# Mutating a minibinder against a CinA C-terminal domain protein

The target is a CinA C-terminal domain-containing protein from Pseudomonadota, and the sequence used here may be a single domain of it.

Target sequence: MSLAAEVLDACKARGWMLATAESCTGGMVCAALTDVAGSSAVVERGFITYTNAAKRELLGVRAETLDVHGAVSEEVAREMAEGARAHAPVQIAVAITGIAGPGGSEFKPEGRVCFGLACDGRETVTETVDFGALGRENVRMAARDHALGLLLTAANN

The binder is a 65-residue miniprotein with three helices.

Starting binder: SVIEEFKRAFEKLKARSKHKRTIQHIFSGFAGMVKDALKSGKMSDDQARAAFKSFLDSYERMFKQ

In silico complex, binder last:
């Protein structure tokens, strides 16, 4: 059973719908989930917010948070995850914002990815993983898998 | 090697996890990515150790019993 299928099964067992809030992964998390037949029982929507304007407009990420911390930050990841839960009828949302490369951005290194996980009845958790200079495709794939892992763990807790 | 050090540390994490097949798949993918980065010179041994540490720390938190 794939990681995506495990996530869907775990959410389905709880009666949860999920949303994704993706930046650097460009929709890869939602795509992995929707590759599984019957995923519409769990996947409500995916937000692809590749620009700061999109993060503000679609997810309600605050301009001040983007200005002070930059898009690749736990603070923005928190607001993205919470914004996805506020704008979709879901119990759980995962946010991904990071630097796939090549090279760094915002004085931050290639391979730094920040995650947010917002879940009904729980405090939003955030995390930074430094995957390293793996190359753009590999950073995006590593971030996708981590986001799926966060969803699975939360749904099983 | 750095890869072998990481593999040994990962096996300890896997032994404690309820999600052995899943984390084995993720680890194998990530380890392969780091191996390629070392081979191409994009990462030093110290940079690879830092990346592996960040990975293991995160997945230990995620999959703790």
């Amino acid at each position: 059973m794939s990681l995506a299928a495990e996530v869907l099964d775990a959410c389905k067992a709880r009666g949860w719908m999920l949303a994704t809030a993706e930046s650097c992964t460009g929709g890869m998390v939602c795509a992995a989930l929707t590759d599984v037949a019957g995923s519409s029982a769990v996947v409500e929507r995916g937000f692809i917010t590749y620009t700061n304007a999109a993060k503000r407009e679609l997810l309600g990420v605050r301009a001040e948070t983007l200005d002070v911390h930059g898009a690749v930050s736990e603070e923005v990841a928190r607001e993205m995850a919470e914004g996805a839960r506020a704008h979709a009828p879901v119990q759980i949302a995962v946010a991904i914002t990071g630097i796939a490369g090549p090279g760094g951005s915002e004085f931050k290194p290639e391979g730094r990815v920040c995650f947010g996980l917002a879940c009904d009845g729980r405090e939003t958790v955030t995390e930074t993983v430094d995957f390293g200079a793996l190359g753009r495709e590999n950073v995006r794939m590593a971030a996708r898998d981590h986001a799926l892992g966060l969803l699975l763990t939360a749904a099983n807790n | 090697s750095v890869i072998e050090e990481f593999k040994r540390a990962f096996e300890k994490l896997k032994a404690r996890s309820k999600h052995k097949r899943t984390i084995q798949h993720i680890f194998s993918g990530f380890a392969g990515m780091v191996k390629d980065a070392l081979k191409s010179g994009k990462m030093s041994d110290d940079q690879a150790r830092a990346a592996f540490k960040s990975f293991l720390d995160s997945y230990e938190r995620m999959f703790k019993q």

The site on the target runs from a strand (V125 to D130) through a loop (F131 to G135) and along a helix (N138 to T153), with L3 and E6 of the N-terminal helix alongside. It offers hydrophobic side chains such as F131 and L134, polar ones such as E127 and H146, and exposed backbone. The binder meets it mainly with helices 2 and 3.

All structures and outcomes here are computed, not measured: each effect comes from comparing how predicted interfaces score. Every trial mutates the best design so far, called the reference, and is judged against it.

## Trial 1: I26→N

Binder I26, in helix 2, rests against target L3 and D145. With asparagine in its place, the design is predicted to bind better and becomes the reference.

N26 gives up L3 but stays against D145 and hydrogen-bonds to its backbone. Elsewhere, binder H19 reaches target T153 and binder M33 reaches A142, while binder T22 loses its hydrogen bond to E6 and binder M43 leaves G132. The likely gain is that an amide can satisfy a backbone polar group, which isoleucine cannot.

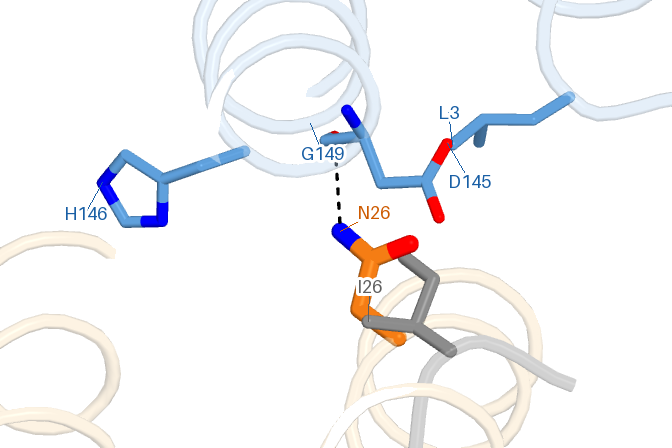
I26→N near target L3, D145, H146 and G149, with the old side chain gray, the new one orange and target residues blue. These views use one predicted model apiece and draw its polar contacts as dashes; a bond that most other predictions lack is treated as absent in the text.

## Trial 2: F30→H

One turn along helix 2, binder F30 lies against target F131 and L134. The histidine variant scores below the reference and is set aside.

H30 keeps contact with F131 and hydrogen-bonds to its backbone, but no longer covers L134. In this version of the binder, the new bond apparently does not repay the lost hydrophobic contact.

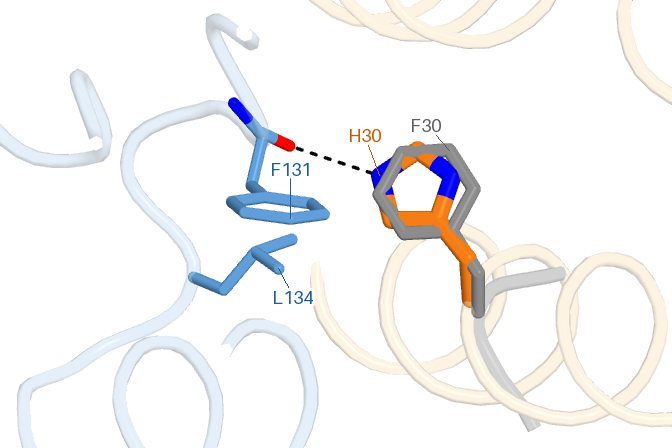
F30→H beside target F131 and L134.

## Trial 3: A51→L

Binder A51, in helix 3, only grazes target D130, F131 and G132. Leucine here is predicted to bind far worse, so alanine stays.

The binder can no longer be placed reliably on the target, leaving no new contacts to read. A plausible explanation is that helix 3 passes too close to the target to fit a larger side chain.

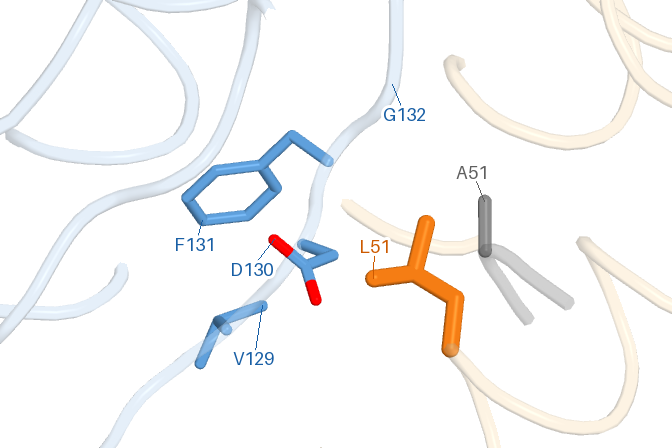
A51→L with target V129, D130, F131 and G132.

## Trial 4: F30→H/Y59→F

This trial pairs histidine at binder position 30, where phenylalanine touches target F131 and L134, with removal of the hydroxyl from binder Y59, which leans on target H146. Together they score below the reference, and neither is kept.

H30 again bonds to the F131 backbone and lets go of L134, while F59 still meets H146. The result resembles that of F30→H alone, so the effect of Y59→F is unclear.

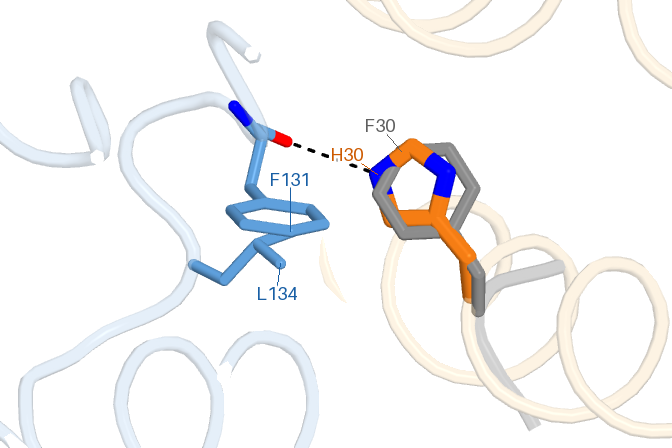
The F30→H mutation of this pair, with target F131 and L134.

## Trial 5: F30→L

Leucine keeps binder position 30 hydrophobic but removes the ring that meets target F131 and L134. The variant is predicted to bind worse, and the reference stands.

L30 only skims those residues. Binder M43 regains target G132, while binder M33 loses A142. The shorter reach of leucine may leave the target loop less well packed in this setting.

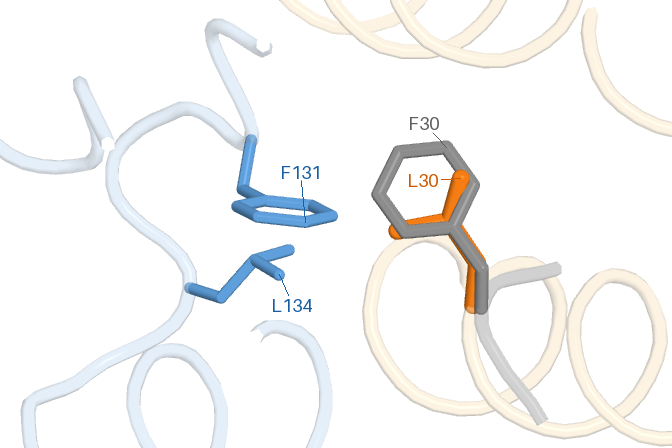
F30→L next to target F131 and L134.

## Trial 6: V34→F

Binder V34, in helix 2, makes only glancing contact with target L134. Phenylalanine scores far below the reference and is dropped.

The prediction yields no trustworthy arrangement of the complex. The ring may crowd the target loop or disturb the packing of the binder's own helices. A light contact need not mean there is room to fill.

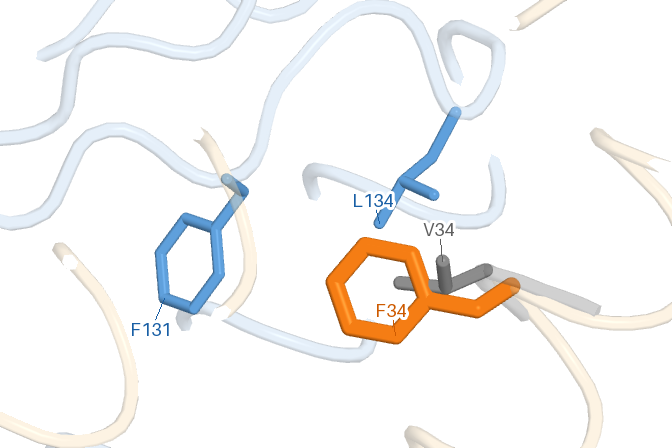
V34→F near target F131 and L134.

## Trial 7: F55→V

Despite its size, binder F55 in helix 3 merely brushes target V129 and F131. Shrinking it to valine gives a design predicted to bind better, and the new reference carries both N26 and V55.

V55 sits against F131. Binder M62 shifts from target T153 to V125 and E127 on the strand, and binder T22 picks up G149. These changes suggest that the compact side chain lets helix 3 settle more snugly against the target.

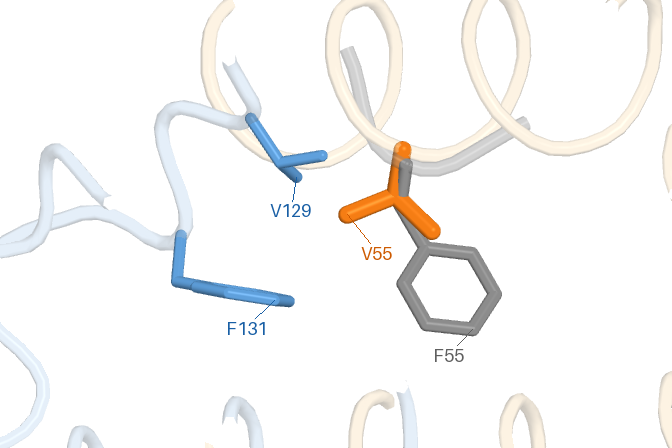
F55→V with target V129 and F131.

## Trial 8: N26→I

Binder N26, which touches target D145 and bonds to its backbone, returns to isoleucine, now alongside V55. The reversal scores below the reference, so N26 is retained.

I26 still touches D145 but cannot make the hydrogen bond. Binder T22 moves from target G149 to L152, and binder M62 leaves V125 and E127 for H146 and T153. Asparagine thus comes out ahead with either F55 or V55, which supports a role for its backbone bond.

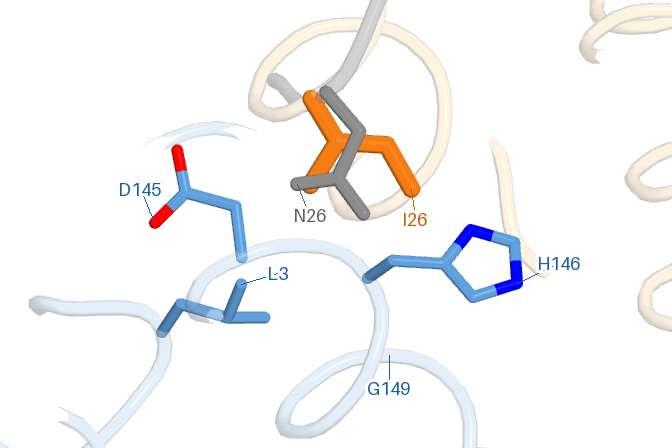
N26→I among target L3, D145, H146 and G149.

## Trial 9: F63→V

Binder F63, in the C-terminal loop, spreads across target H146, G149, L150 and T153. Valine scores about level with the reference, which keeps F63.

V63 makes no consistent contact with the target. Binder Y59 also loses H146, and binder M62 loses V125 and E127. The contacts do not explain why these losses cost so little.

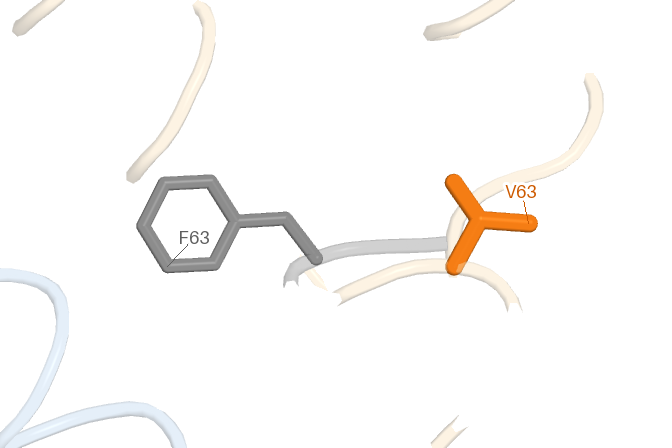
F63→V with the old binder overlaid on the new pose and no target residue near enough to draw.

## Trial 10: M33→Q

In helix 2, binder M33 lies against target L134, N138 and M141. Predicted binding is essentially unchanged with glutamine, and the mutation is not carried forward.

Q33 keeps L134 and N138, loses M141 and hydrogen-bonds to the N138 backbone. Binder M43 gains contact with L134. The gains and the loss may roughly cancel.

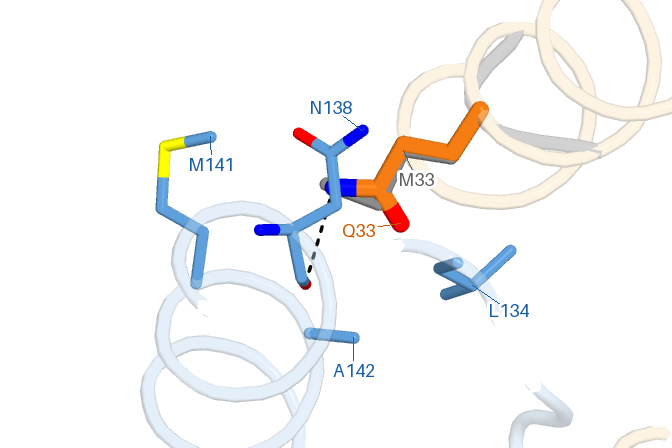
M33→Q with target L134, N138, M141 and A142.

## Trial 11: H25→I

Binder H25, also in helix 2, is just within reach of target L3 and D145. The isoleucine variant scores about the same, leaving the reference as it is.

I25 has no persistent partner on the target. Neither side chain appears to contribute much to the interface.

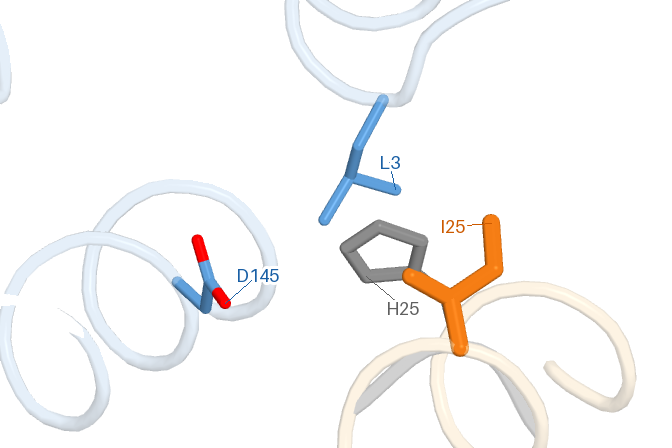
H25→I near target L3 and D145.

## Trial 12: F30→L

Leucine again replaces binder F30, which rests on target F131 and L134, this time in a binder carrying V55. The design is predicted to bind about as well as the reference and is not adopted.

L30 makes only faint contact with both residues, just as in trial 5, where it scored worse. Perhaps V55, by packing against F131, makes the interface less dependent on the phenyl ring at position 30.

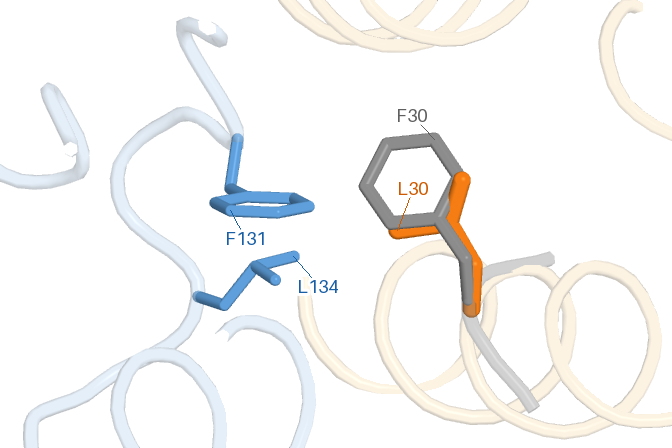
F30→L in the V55 binder, with target F131 and L134.

## Trial 13: V55→L/Y59→F

Both mutations fall in binder helix 3, where V55 contacts target F131 and Y59 contacts target H146. The pair is predicted to bind worse and is discarded.

L55 only grazes V129, F131 and H146, whereas F59 preserves the contact with H146. Leucine's loose fit recalls F55 and suggests that larger side chains seat poorly here, although the trial does not separate the two mutations.

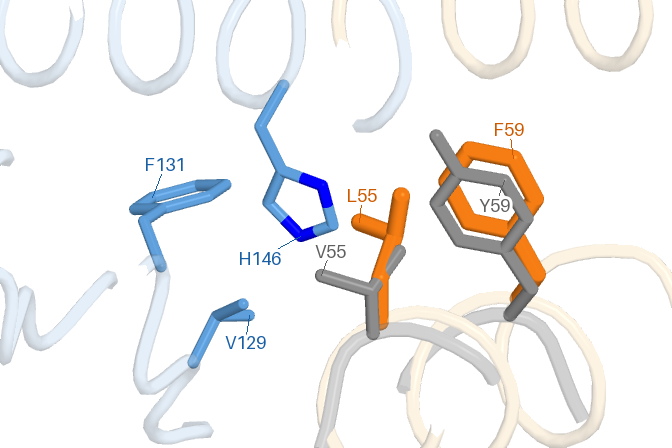
V55→L/Y59→F with target V129, F131 and H146.

## Trial 14: A51→G

Glycine removes the methyl group with which binder A51 lightly touches target D130, F131 and G132. The variant scores on a par with the reference, and A51 remains.

G51 still skims D130 and F131, and binder M43 gains target L134. Read alongside A51→L, this suggests that being small matters more here than any contact the methyl makes.

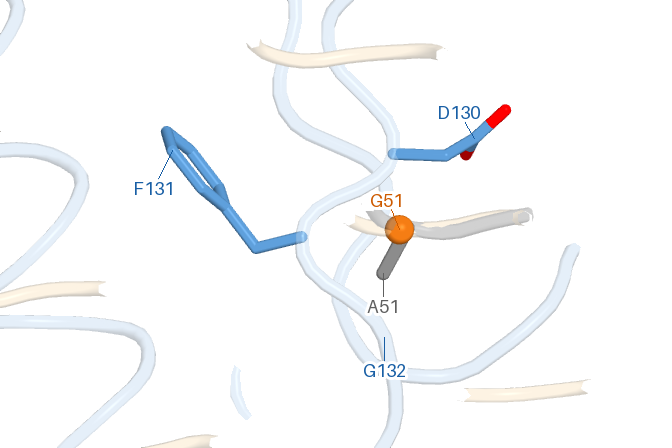
A51→G beside target D130, F131 and G132.

## Trial 15: R21→H/A51→Y

Binder R21, in helix 2, lies against target E6 and forms a salt bridge with it, while binder A51 brushes target D130, F131 and G132. With histidine and tyrosine in their places, the design scores far below the reference and is rejected.

No dependable pose emerges. Crowding by tyrosine would fit the results for leucine and glycine at position 51, but removing the arginine of the salt bridge may also contribute.

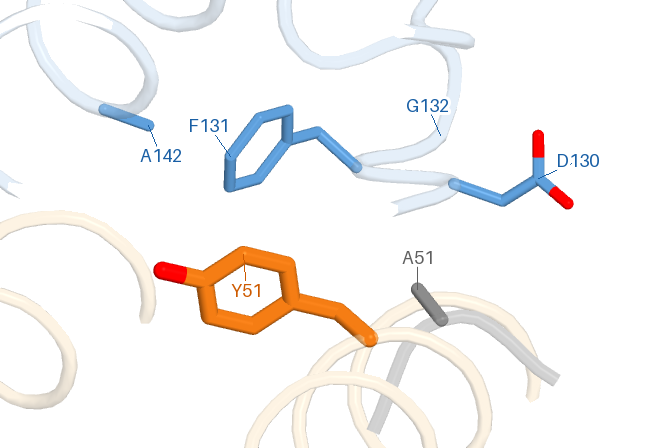
The A51→Y mutation of this pair, with target D130, F131, G132 and A142.

## Trial 16: F6→A/F30→H

Binder F6, in helix 1, has no lasting contact with the target, while binder F30 lies against target F131 and L134. The double mutant scores above the reference and replaces it.

A6 likewise has no regular target partner. H30 touches F131 and bonds to its backbone, while binder T22 loses target G149 and binder Y59 loses H146. H30 made the same contacts in trials 2 and 4, so they alone cannot explain the different outcome. V55 may make the phenyl ring dispensable, as trial 12 suggests, or A6 may let the binder's helices adjust. Neither mutation is tested alone on this reference, so neither can take the credit.

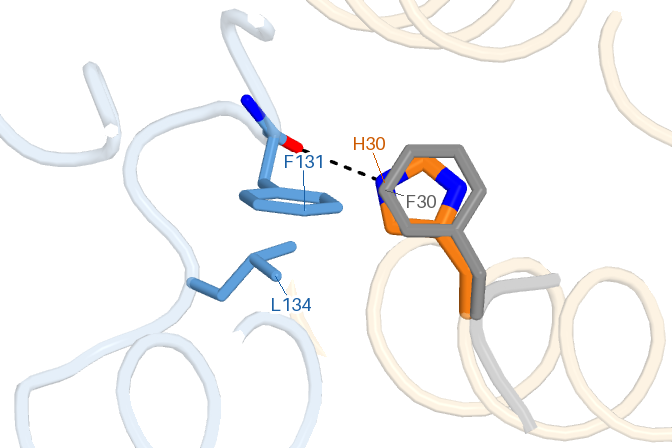
The F30→H mutation of this pair, beside target F131 and L134.

## The final design

The best design overall comes from trial 16 and carries F6→A/I26→N/F30→H/F55→V. It is predicted to bind far better than the start, and its interface is modelled with confidence.

Final binder: SVIEEAKRAFEKLKARSKHKRTIQHNFSGHAGMVKDALKSGKMSDDQARAAFKSVLDSYERMFKQ

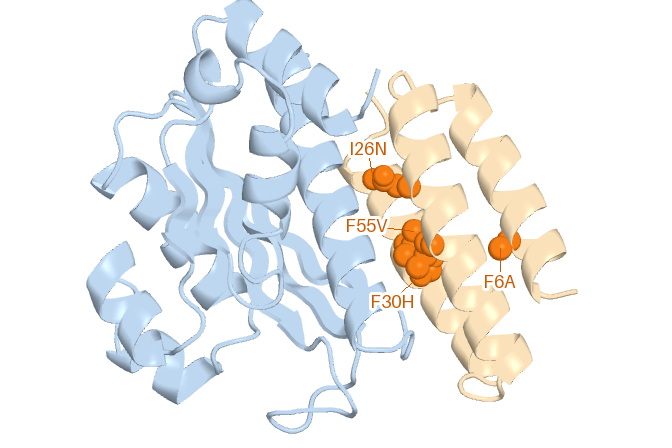
The whole final complex, with the target pale blue, the binder pale orange and side chains that differ from the start as orange spheres.

## What this target wants from a binder

The predictions favor a binder that combines close packing with hydrogen bonds to the target's backbone. On helix 2, the best-supported choice is asparagine at position 26, bonded to target D145. Histidine at 30 bonds similarly to target F131, but is favored only in the design that also has A6 and V55. Position 33 accepts methionine or glutamine against target L134 and N138.

On helix 3, they favor a compact valine at 55 against target F131, and alanine or glycine at 51. Binder S54 bonds to the target D130 backbone, S58 bonds to target E127 and H146, R61 pairs with target E127, and M62 covers target V125, E127 and L150. These binder residues are never varied, and R21, which pairs with target E6, is never varied alone, so their individual worth is unknown. Binder H25 and F63 each tolerate the one substitution tried.

The main things to avoid are bulky side chains at binder positions 34 and 51, and probably anything much larger than valine at 55. Any choice at position 30 needs rechecking when the rest of the binder changes, because its predicted effect depends on that context.